Designing a minibinder against a Peribacillus chemotaxis protein

The starting design is a 92-residue minibinder that lays its first, third and fourth helices against a largely helical surface. Its target is a methyl-accepting chemotaxis protein from Peribacillus, possibly a single domain of it.

Target sequence: MSGVNVSHFTMGIVFRVTNAISKISEQTNLLSLNASLEAARAGESGKGFAVVANEVRSLADGSKEATKNIQAIIQSILSDTEELLKNDQ

Starting design: SKEEREGIKRLLWRLLKKAGKSDDDIRKIMEAVEDVLKQVDVDTDVLTLIIRLLLALRKKGVKVSSAEILIIISAILVLLEDEKEEEEEANQ

Folding the sequences together gives this model.
Amino acid sequence: MSGVNVSHFTMGIVFRVTNAISKISEQTNLLSLNASLEAARAGESGKGFAVVANEVRSLADGSKEATKNIQAIIQSILSDTEELLKNDQ
Amino acid sequence: SKEEREGIKRLLWRLLKKAGKSDDDIRKIMEAVEDVLKQVDVDTDVLTLIIRLLLALRKKGVKVSSAEILIIISAILVLLEDEKEEEEEANQ
């Protein structure tokens, strides 16, 4: 399998993961509200669930910045792939 | 397909490595992902997926950032979609 075929396969997977990230990021306000509701609904779960609910809240609060960081990581992977293709030519 | 699932897992590894995770932490994260995949399906809502993942990561003793949570959950969603596509093909 040539380097070009590997990069197209990788780019297809990157595209699918990037779309999933965008989808989750769009839902972040609902995630924060729903985490509070689910923690209240679960009431009997104890301190472990409260910690998890707080982590979900932190994710919702930071999801825009997190998405920017992920996009930078994705671009680094794509750039590495492009450099490999140039060297094979 | 099996190739697609392995490709998704390799991408997840590369993303986590680029995010600064050690190989040992990534190994534990991959185990947590497998544990979550046993408990959920493609119809499981995103909040439930995140909660299941965070509980599995706590069990493994691994801390993750918001960016890493998004990366891992996104990979789980894509893995679940791939699993559903295989089931539909097998049922044809």
């Amino acid at each position: 399998m040539s380097g070009v075929n590997v990069s197209h396969f990788t780019m297809g997977i990157v595209f699918r993961v990037t779309n999933a990230i965008s989808k989750i990021s769009e839902q972040t306000n609902l995630l924060s509200l729903n985490a509070s509701l689910e923690a209240a609904r679960a009431g009997e779960s104890g301190k472990g669930f409260a910690v998890v609910a707080n982590e979900v809240r932190s994710l919702a609060d930071g999801s825009k910045e997190a998405t920017k960081n992920i996009q930078a990581i994705i671009q680094s992977i794509l750039s590495d792939t492009e450099e490999l293709l140039k060297n094979d030519q | 397909s099996k190739e697609e699932r392995e490709g998704i897992k390799r991408l997840l590894w590369r993303l986590l490595k680029k995010a600064g995770k050690s190989d040992d932490d990534i190994r534990k994260i991959m185990e947590a992902v497998e544990d979550v995949l046993k408990q959920v399906d493609v119809d499981t809502d995103v909040l439930t997926l995140i909660i299941r993942l965070l509980l599995a990561l706590r069990k493994k003793g691994v801390k993750v950032s918001s960016a890493e949570i998004l990366i891992i959950i996104s990979a789980i969603l894509v893995l679940l979609e791939d699993e559903k596509e295989e089931e539909e093909e097998a049922n044809q």

On binder helix 1, L11 and L15 cover hydrophobic target residues including V14, V17 and I77, while K18 forms a salt bridge with target D80. Helix 3 lies over target L31, F49 and V52, and helix 4 meets target A20, I24, L59 and I70.

All structures and outcomes here are predicted by a model, and none is measured. Each step is compared with the reference, the best design so far. Changes are always in the binder, and target residues are called out as such.

1. Problem: What does R14L, on helix 1, do? Solution: The design ranks higher and becomes the reference. Arginine rests against target I77, while leucine keeps that contact and adds target F9, so a nonpolar side chain probably suits these oily neighbours better. Elsewhere, binder E81 gains a salt bridge with target R16, and helix 3 loses some packing.

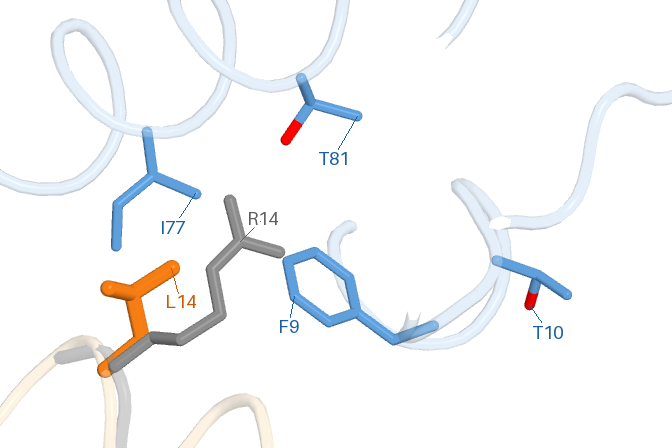
R14L near target F9 and I77, with the old side chain gray, the new one orange and target residues blue. Dashes in these pictures mark polar contacts in a single prediction; the text goes by what most predictions agree on, which may be fewer bonds.

2. Problem: How do I71M and S74G fare together on helix 4? Solution: Predicted binding is stronger, and both are kept. Methionine touches target I70 as isoleucine does. Glycine gives up serine's hydrogen bond to the backbone of target I21, but binder L70 now reaches target S63 and binder L77 meets target A20. Removing a side chain may let the helix settle closer, though this step cannot separate the changes.

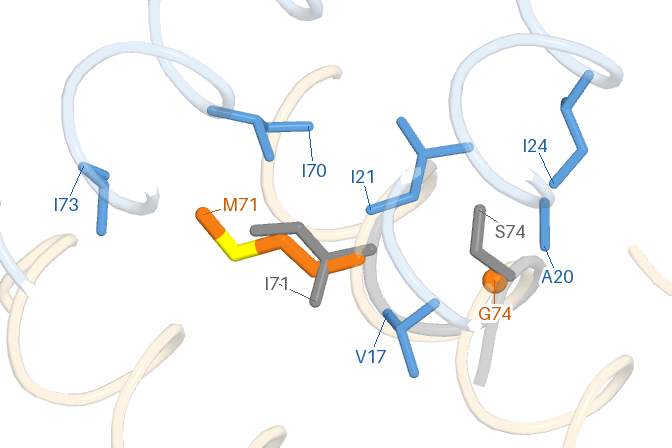
S74G and I71M with target A20, I21, I24 and I70.

3. Problem: What follows from R10Y on helix 1 with E85R on helix 4? Solution: The ranking is about the same, so the reference stays. Tyrosine meets target H8 and F9, where arginine has no lasting contact. E85R replaces a salt bridge to target R16 with two positive charges close together. The effects may cancel, or both may be small.

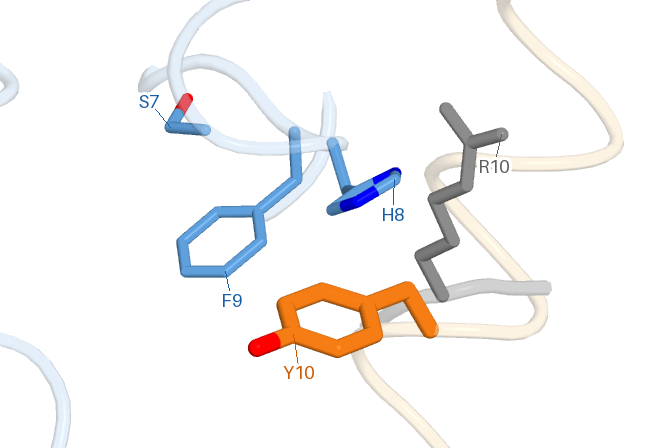
R10Y beside target H8 and F9.

4. Problem: What about L15M on helix 1 with I69T on helix 4? Solution: This is a predicted gain, and both changes carry forward. Leucine contacts target I77, whereas the longer, flexible methionine spreads over target I73, I74 and I77. Position 69 stays against target L59. Wider hydrophobic coverage is a plausible cause, but neither change is tested alone.

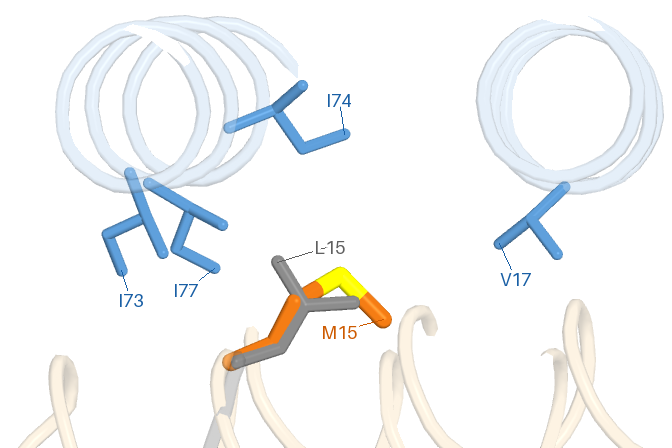
L15M among target V17, I73, I74 and I77.

5. Problem: How does the design respond to G7T on helix 1 and V78K on helix 4? Solution: Computed binding goes down sharply, and both are dropped. Threonine rests on target F9, which glycine only grazes. Lysine trades valine's contacts with target R16 and V17 for target I13. The binder shifts, and its L11 leaves target V14 and V17. A positive charge near target R16 may be the trouble, though the added bulk at position 7 could contribute.

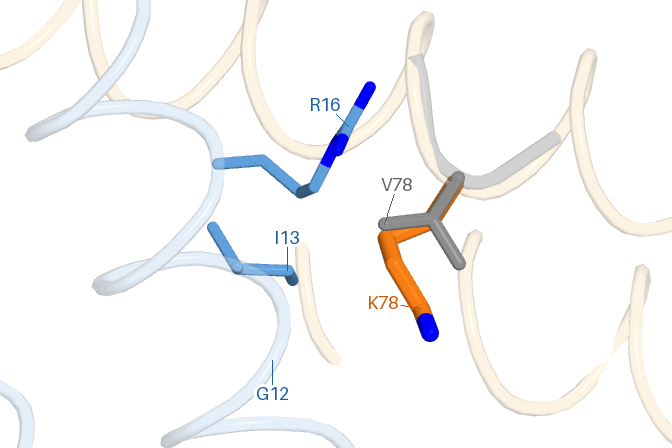
V78K near target I13 and R16, with the old binder laid onto the new pose.

6. Problem: What is the effect of E81M on helix 4? Solution: Predicted binding is essentially unchanged, and glutamate stays. Its salt bridge with target R16 gives way to a glancing methionine contact. That bridge seems to contribute little, as is common for charge pairs that compete with water.

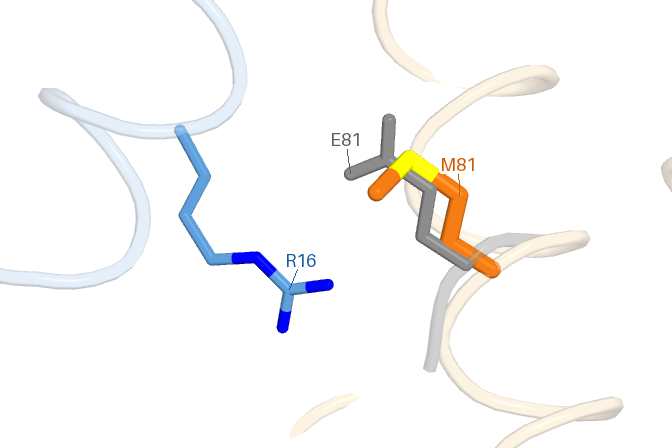
E81M next to target R16.

7. Problem: What comes of R10K on helix 1 with I73V on helix 4? Solution: The design ranks about level with the reference, which stands. Position 10 keeps its charge and moves from target H8 to target F9. Valine, though smaller than isoleucine, still reaches target I24, so the chemistry at both sites is largely preserved.

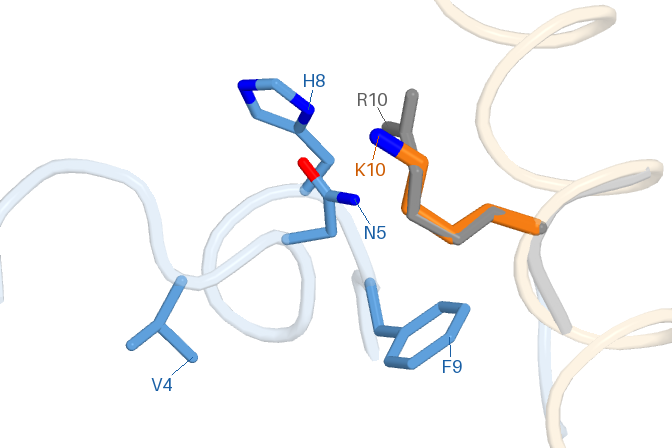
R10K near target H8 and F9.

8. Problem: What happens with L70Q on helix 4? Solution: It brings a large predicted loss and is not kept. Leucine sits among target I21, I24, L59, S63 and I70. Glutamine retains target L59 and I70 and forms a hydrogen bond to target S25, but loses the rest. The new bond apparently cannot repay the lost packing and the cost of placing an amide in oily surroundings.

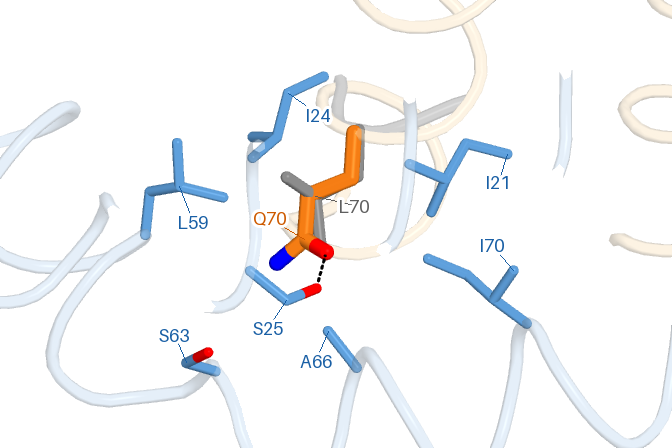
L70Q with target I21, I24, S25, L59 and I70.

9. Problem: How do L70Y and D82E, both on helix 4, compare with the reference? Solution: Computed binding holds about steady, and neither is adopted. Tyrosine loses target I21 and I70 but adds target S25, T28 and A66, plus a hydrogen bond to the backbone of target L59. Glutamate forms a salt bridge with target R16, which aspartate only brushes. A large ring seems tolerable at position 70, although D82E could mask a cost.

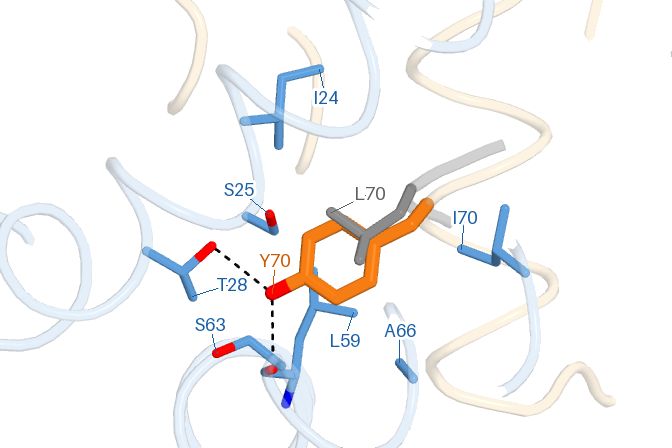
L70Y among target I24, S25, T28, L59 and S63.

10. Problem: What do M15W on helix 1 and R58W on helix 3 bring? Solution: The design ranks far lower and is set aside. Binder W15 loses target I73 and reaches target V17 and I21. Binder W58 adds target K47 and G48 but forfeits arginine's salt bridge with target E55. Awkward bulk or the missing charge could be responsible, and the new contacts do not compensate.

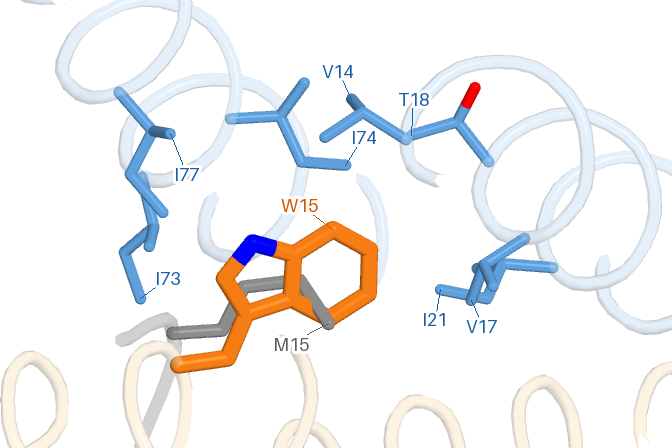
M15W with target V17, I21, I73, I74 and I77.

11. Problem: Does E4A, early in helix 1, alter the ranking? Solution: It hardly moves, and the reference is retained. Glutamate only skims target I13 and R16 here, and alanine skims target I13, so there is probably little to lose by shortening it.

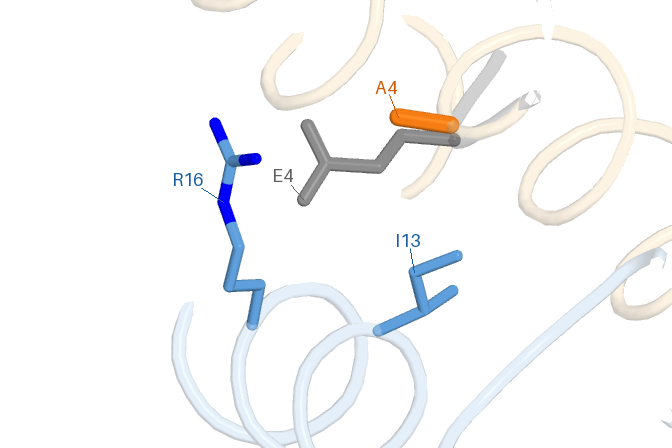
E4A near target I13 and R16.

12. Problem: What results from I8V on helix 1 with I51A on helix 3? Solution: There is no clear predicted gain or loss, so both isoleucines remain. Valine preserves the contact with target I13. Alanine loosens the contact with target V52 to a light touch, which suggests that bulk at position 51 is not essential.

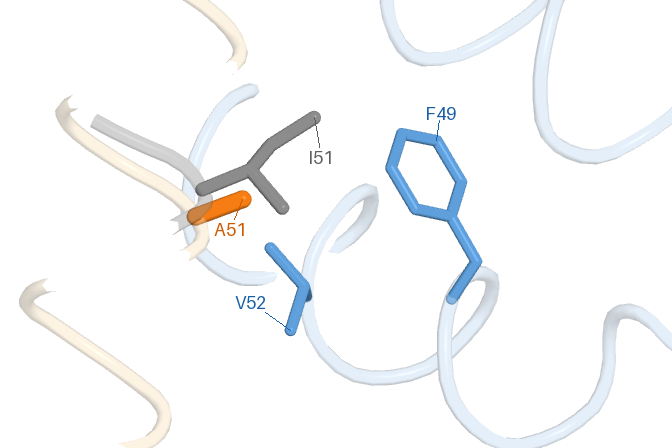
I51A beside target F49 and V52.

13. Problem: What if M71I restores the starting residue on helix 4? Solution: Predicted binding is much the same, and methionine stays. Either side chain lies against target I70. This points to S74G as the likelier source of the gain in step 2, although the surrounding design now differs.

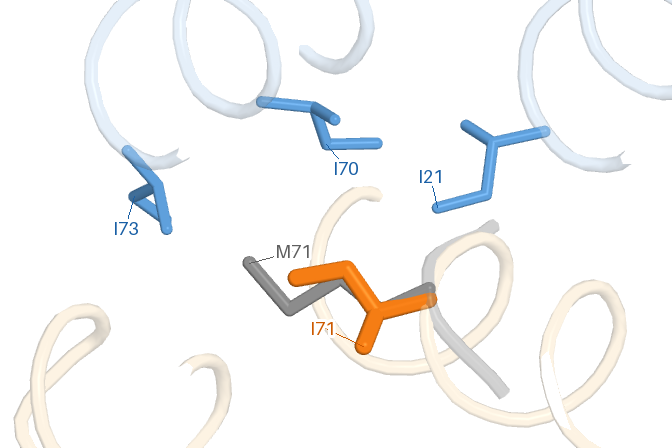
M71I with target I21, I70 and I73.

14. Problem: How do R58A on helix 3 and M71S on helix 4 fare? Solution: Predicted binding is weaker, and the pair is discarded. Alanine loses both arginine's contact with target V51 and its salt bridge with target E55. Small, polar serine scarcely reaches target I70, which methionine covers. Either loss could account for the result.

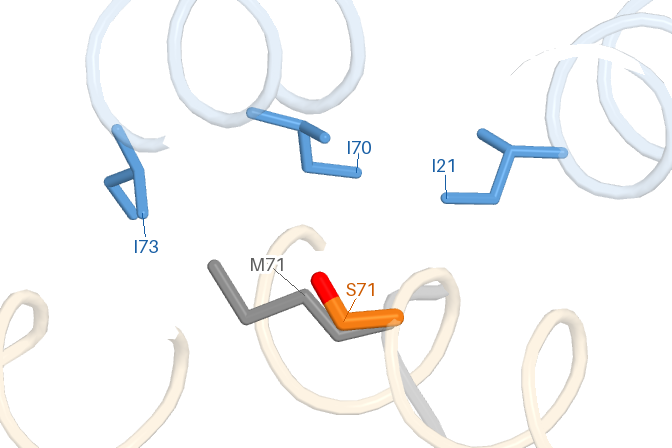
M71S near target I21 and I70.

15. Problem: What do S66N and E81N do on helix 4? Solution: The design ranks about the same, leaving the reference in place. Binder N66 keeps serine's contact with target L59 and adds hydrogen bonds to target S58 and the backbone of target S58 and L59. Binder N81 loses the bridge to target R16. Since that bridge looks dispensable in step 6, the new bonds probably add little.

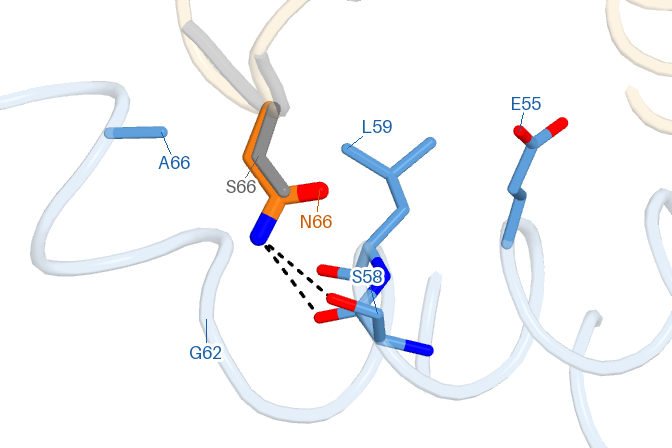
S66N beside target S58 and L59.

16. Problem: What is the outcome of M15E on helix 1 with L70V on helix 4? Solution: The predicted loss is large, and neither change is kept. The binder has no reliable modelled position, so its new contacts cannot be read. Glutamate brings charge to a site facing target I73, I74 and I77, and valine shortens the side chain between target I24 and L59. Both could plausibly do harm.

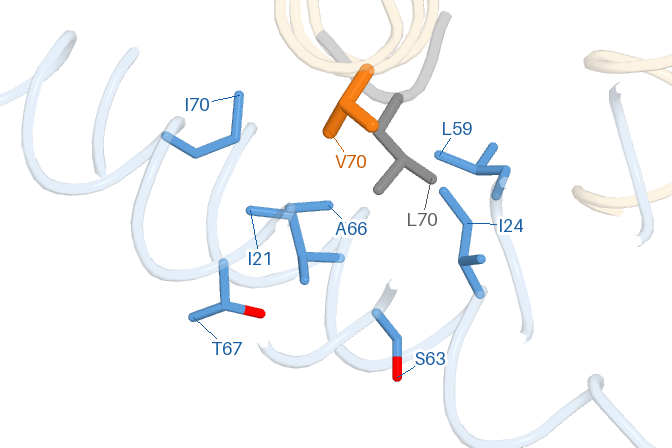
L70V with target I21, I24, L59, S63 and I70.

17. Problem: How does I73L, on helix 4, turn out? Solution: Computed binding goes up, and this becomes the reference. Both isomers rest on target I24, so the local contact does not explain the gain. Further away, binder D45 gains a hydrogen bond to target S45, binder V46 meets target Q27 and binder L47 meets target A40, while some other packing is lost. Leucine's different branching may adjust how the helices sit.

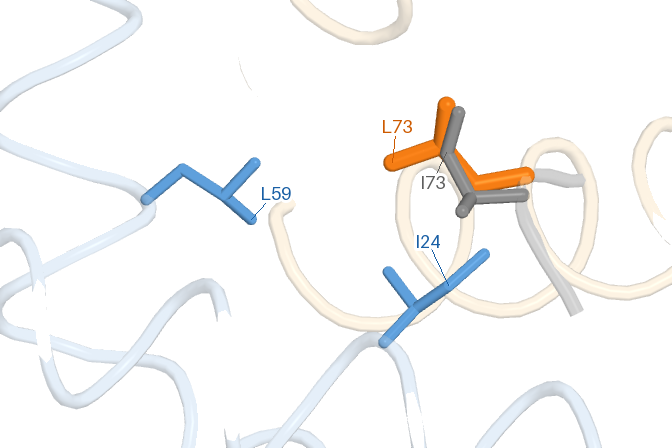
I73L near target I24 and L59.

18. Problem: What does L11F do on helix 1? Solution: It ranks about even with the reference, so leucine stays. The ring keeps target V14 and V17, loses target I13 and adds target F9, I74 and I77. Meanwhile binder D45 and T48 lose their hydrogen bonds to target S45, perhaps offsetting the wider coverage.

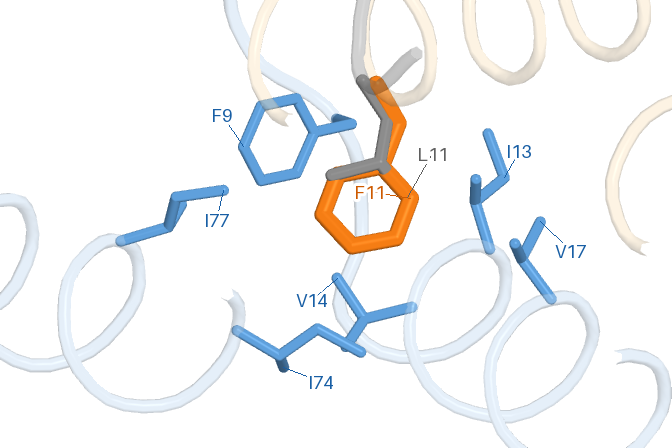
L11F among target F9, V14, V17, I74 and I77.

19. Problem: What comes of L70T on helix 4? Solution: Predicted binding is far weaker, and leucine is retained. Threonine holds on to target I70 but loses target S25, L59 and S63, and the distant hydrogen bonds to target S45 also disappear. It is probably too short and too polar for this site.

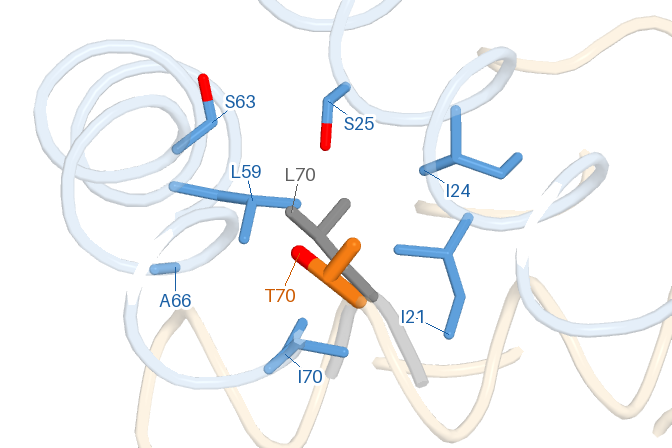
L70T with target S25, L59, S63 and I70.

The best design overall is the one from step 17, carrying R14L, L15M, I69T, I71M, I73L and S74G. It ranks far higher than the start, and its interface is predicted with confidence.

Final design: SKEEREGIKRLLWLMLKKAGKSDDDIRKIMEAVEDVLKQVDVDTDVLTLIIRLLLALRKKGVKVSSAETLMILGAILVLLEDEKEEEEEANQ

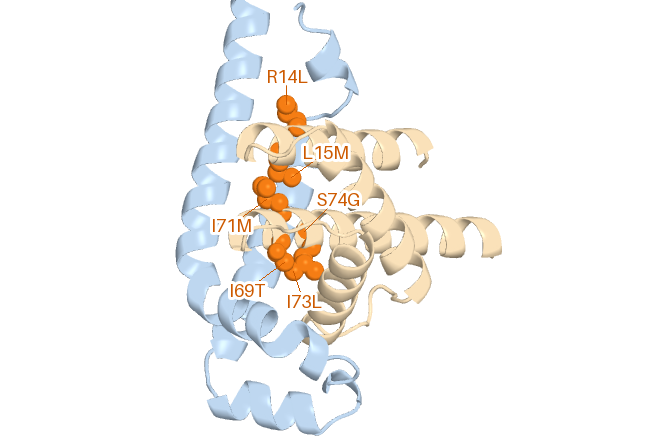
The whole final complex, with the target pale blue, the binder pale orange and side chains that differ from the start as orange spheres.

Against this target, the predictions favor well-fitted hydrophobic side chains over extra polar bonds. Binder position 70, facing target L59, S63 and I70, is the clearest anchor and needs a sizeable, mostly nonpolar residue: leucine, or possibly tyrosine. Leucine is also favored at position 14, against target I77, and at position 73, against target I24. Methionine at 15 and glycine at 74 are supported too, though each arrives with a partner change. Position 71 accepts methionine or isoleucine, and position 11 leucine or phenylalanine.

Around this core, the favored design keeps binder V78 against target V17, binder R58 paired with target E55, and the untested binder K18 paired with target D80. The salt bridge from binder E81 appears optional. The predictions argue most directly against glutamine or threonine at position 70. On the less certain evidence of paired changes, they also discourage valine at 70, glutamate or tryptophan at 15, lysine at 78 with threonine at 7, serine at 71, and removing the arginine at 58.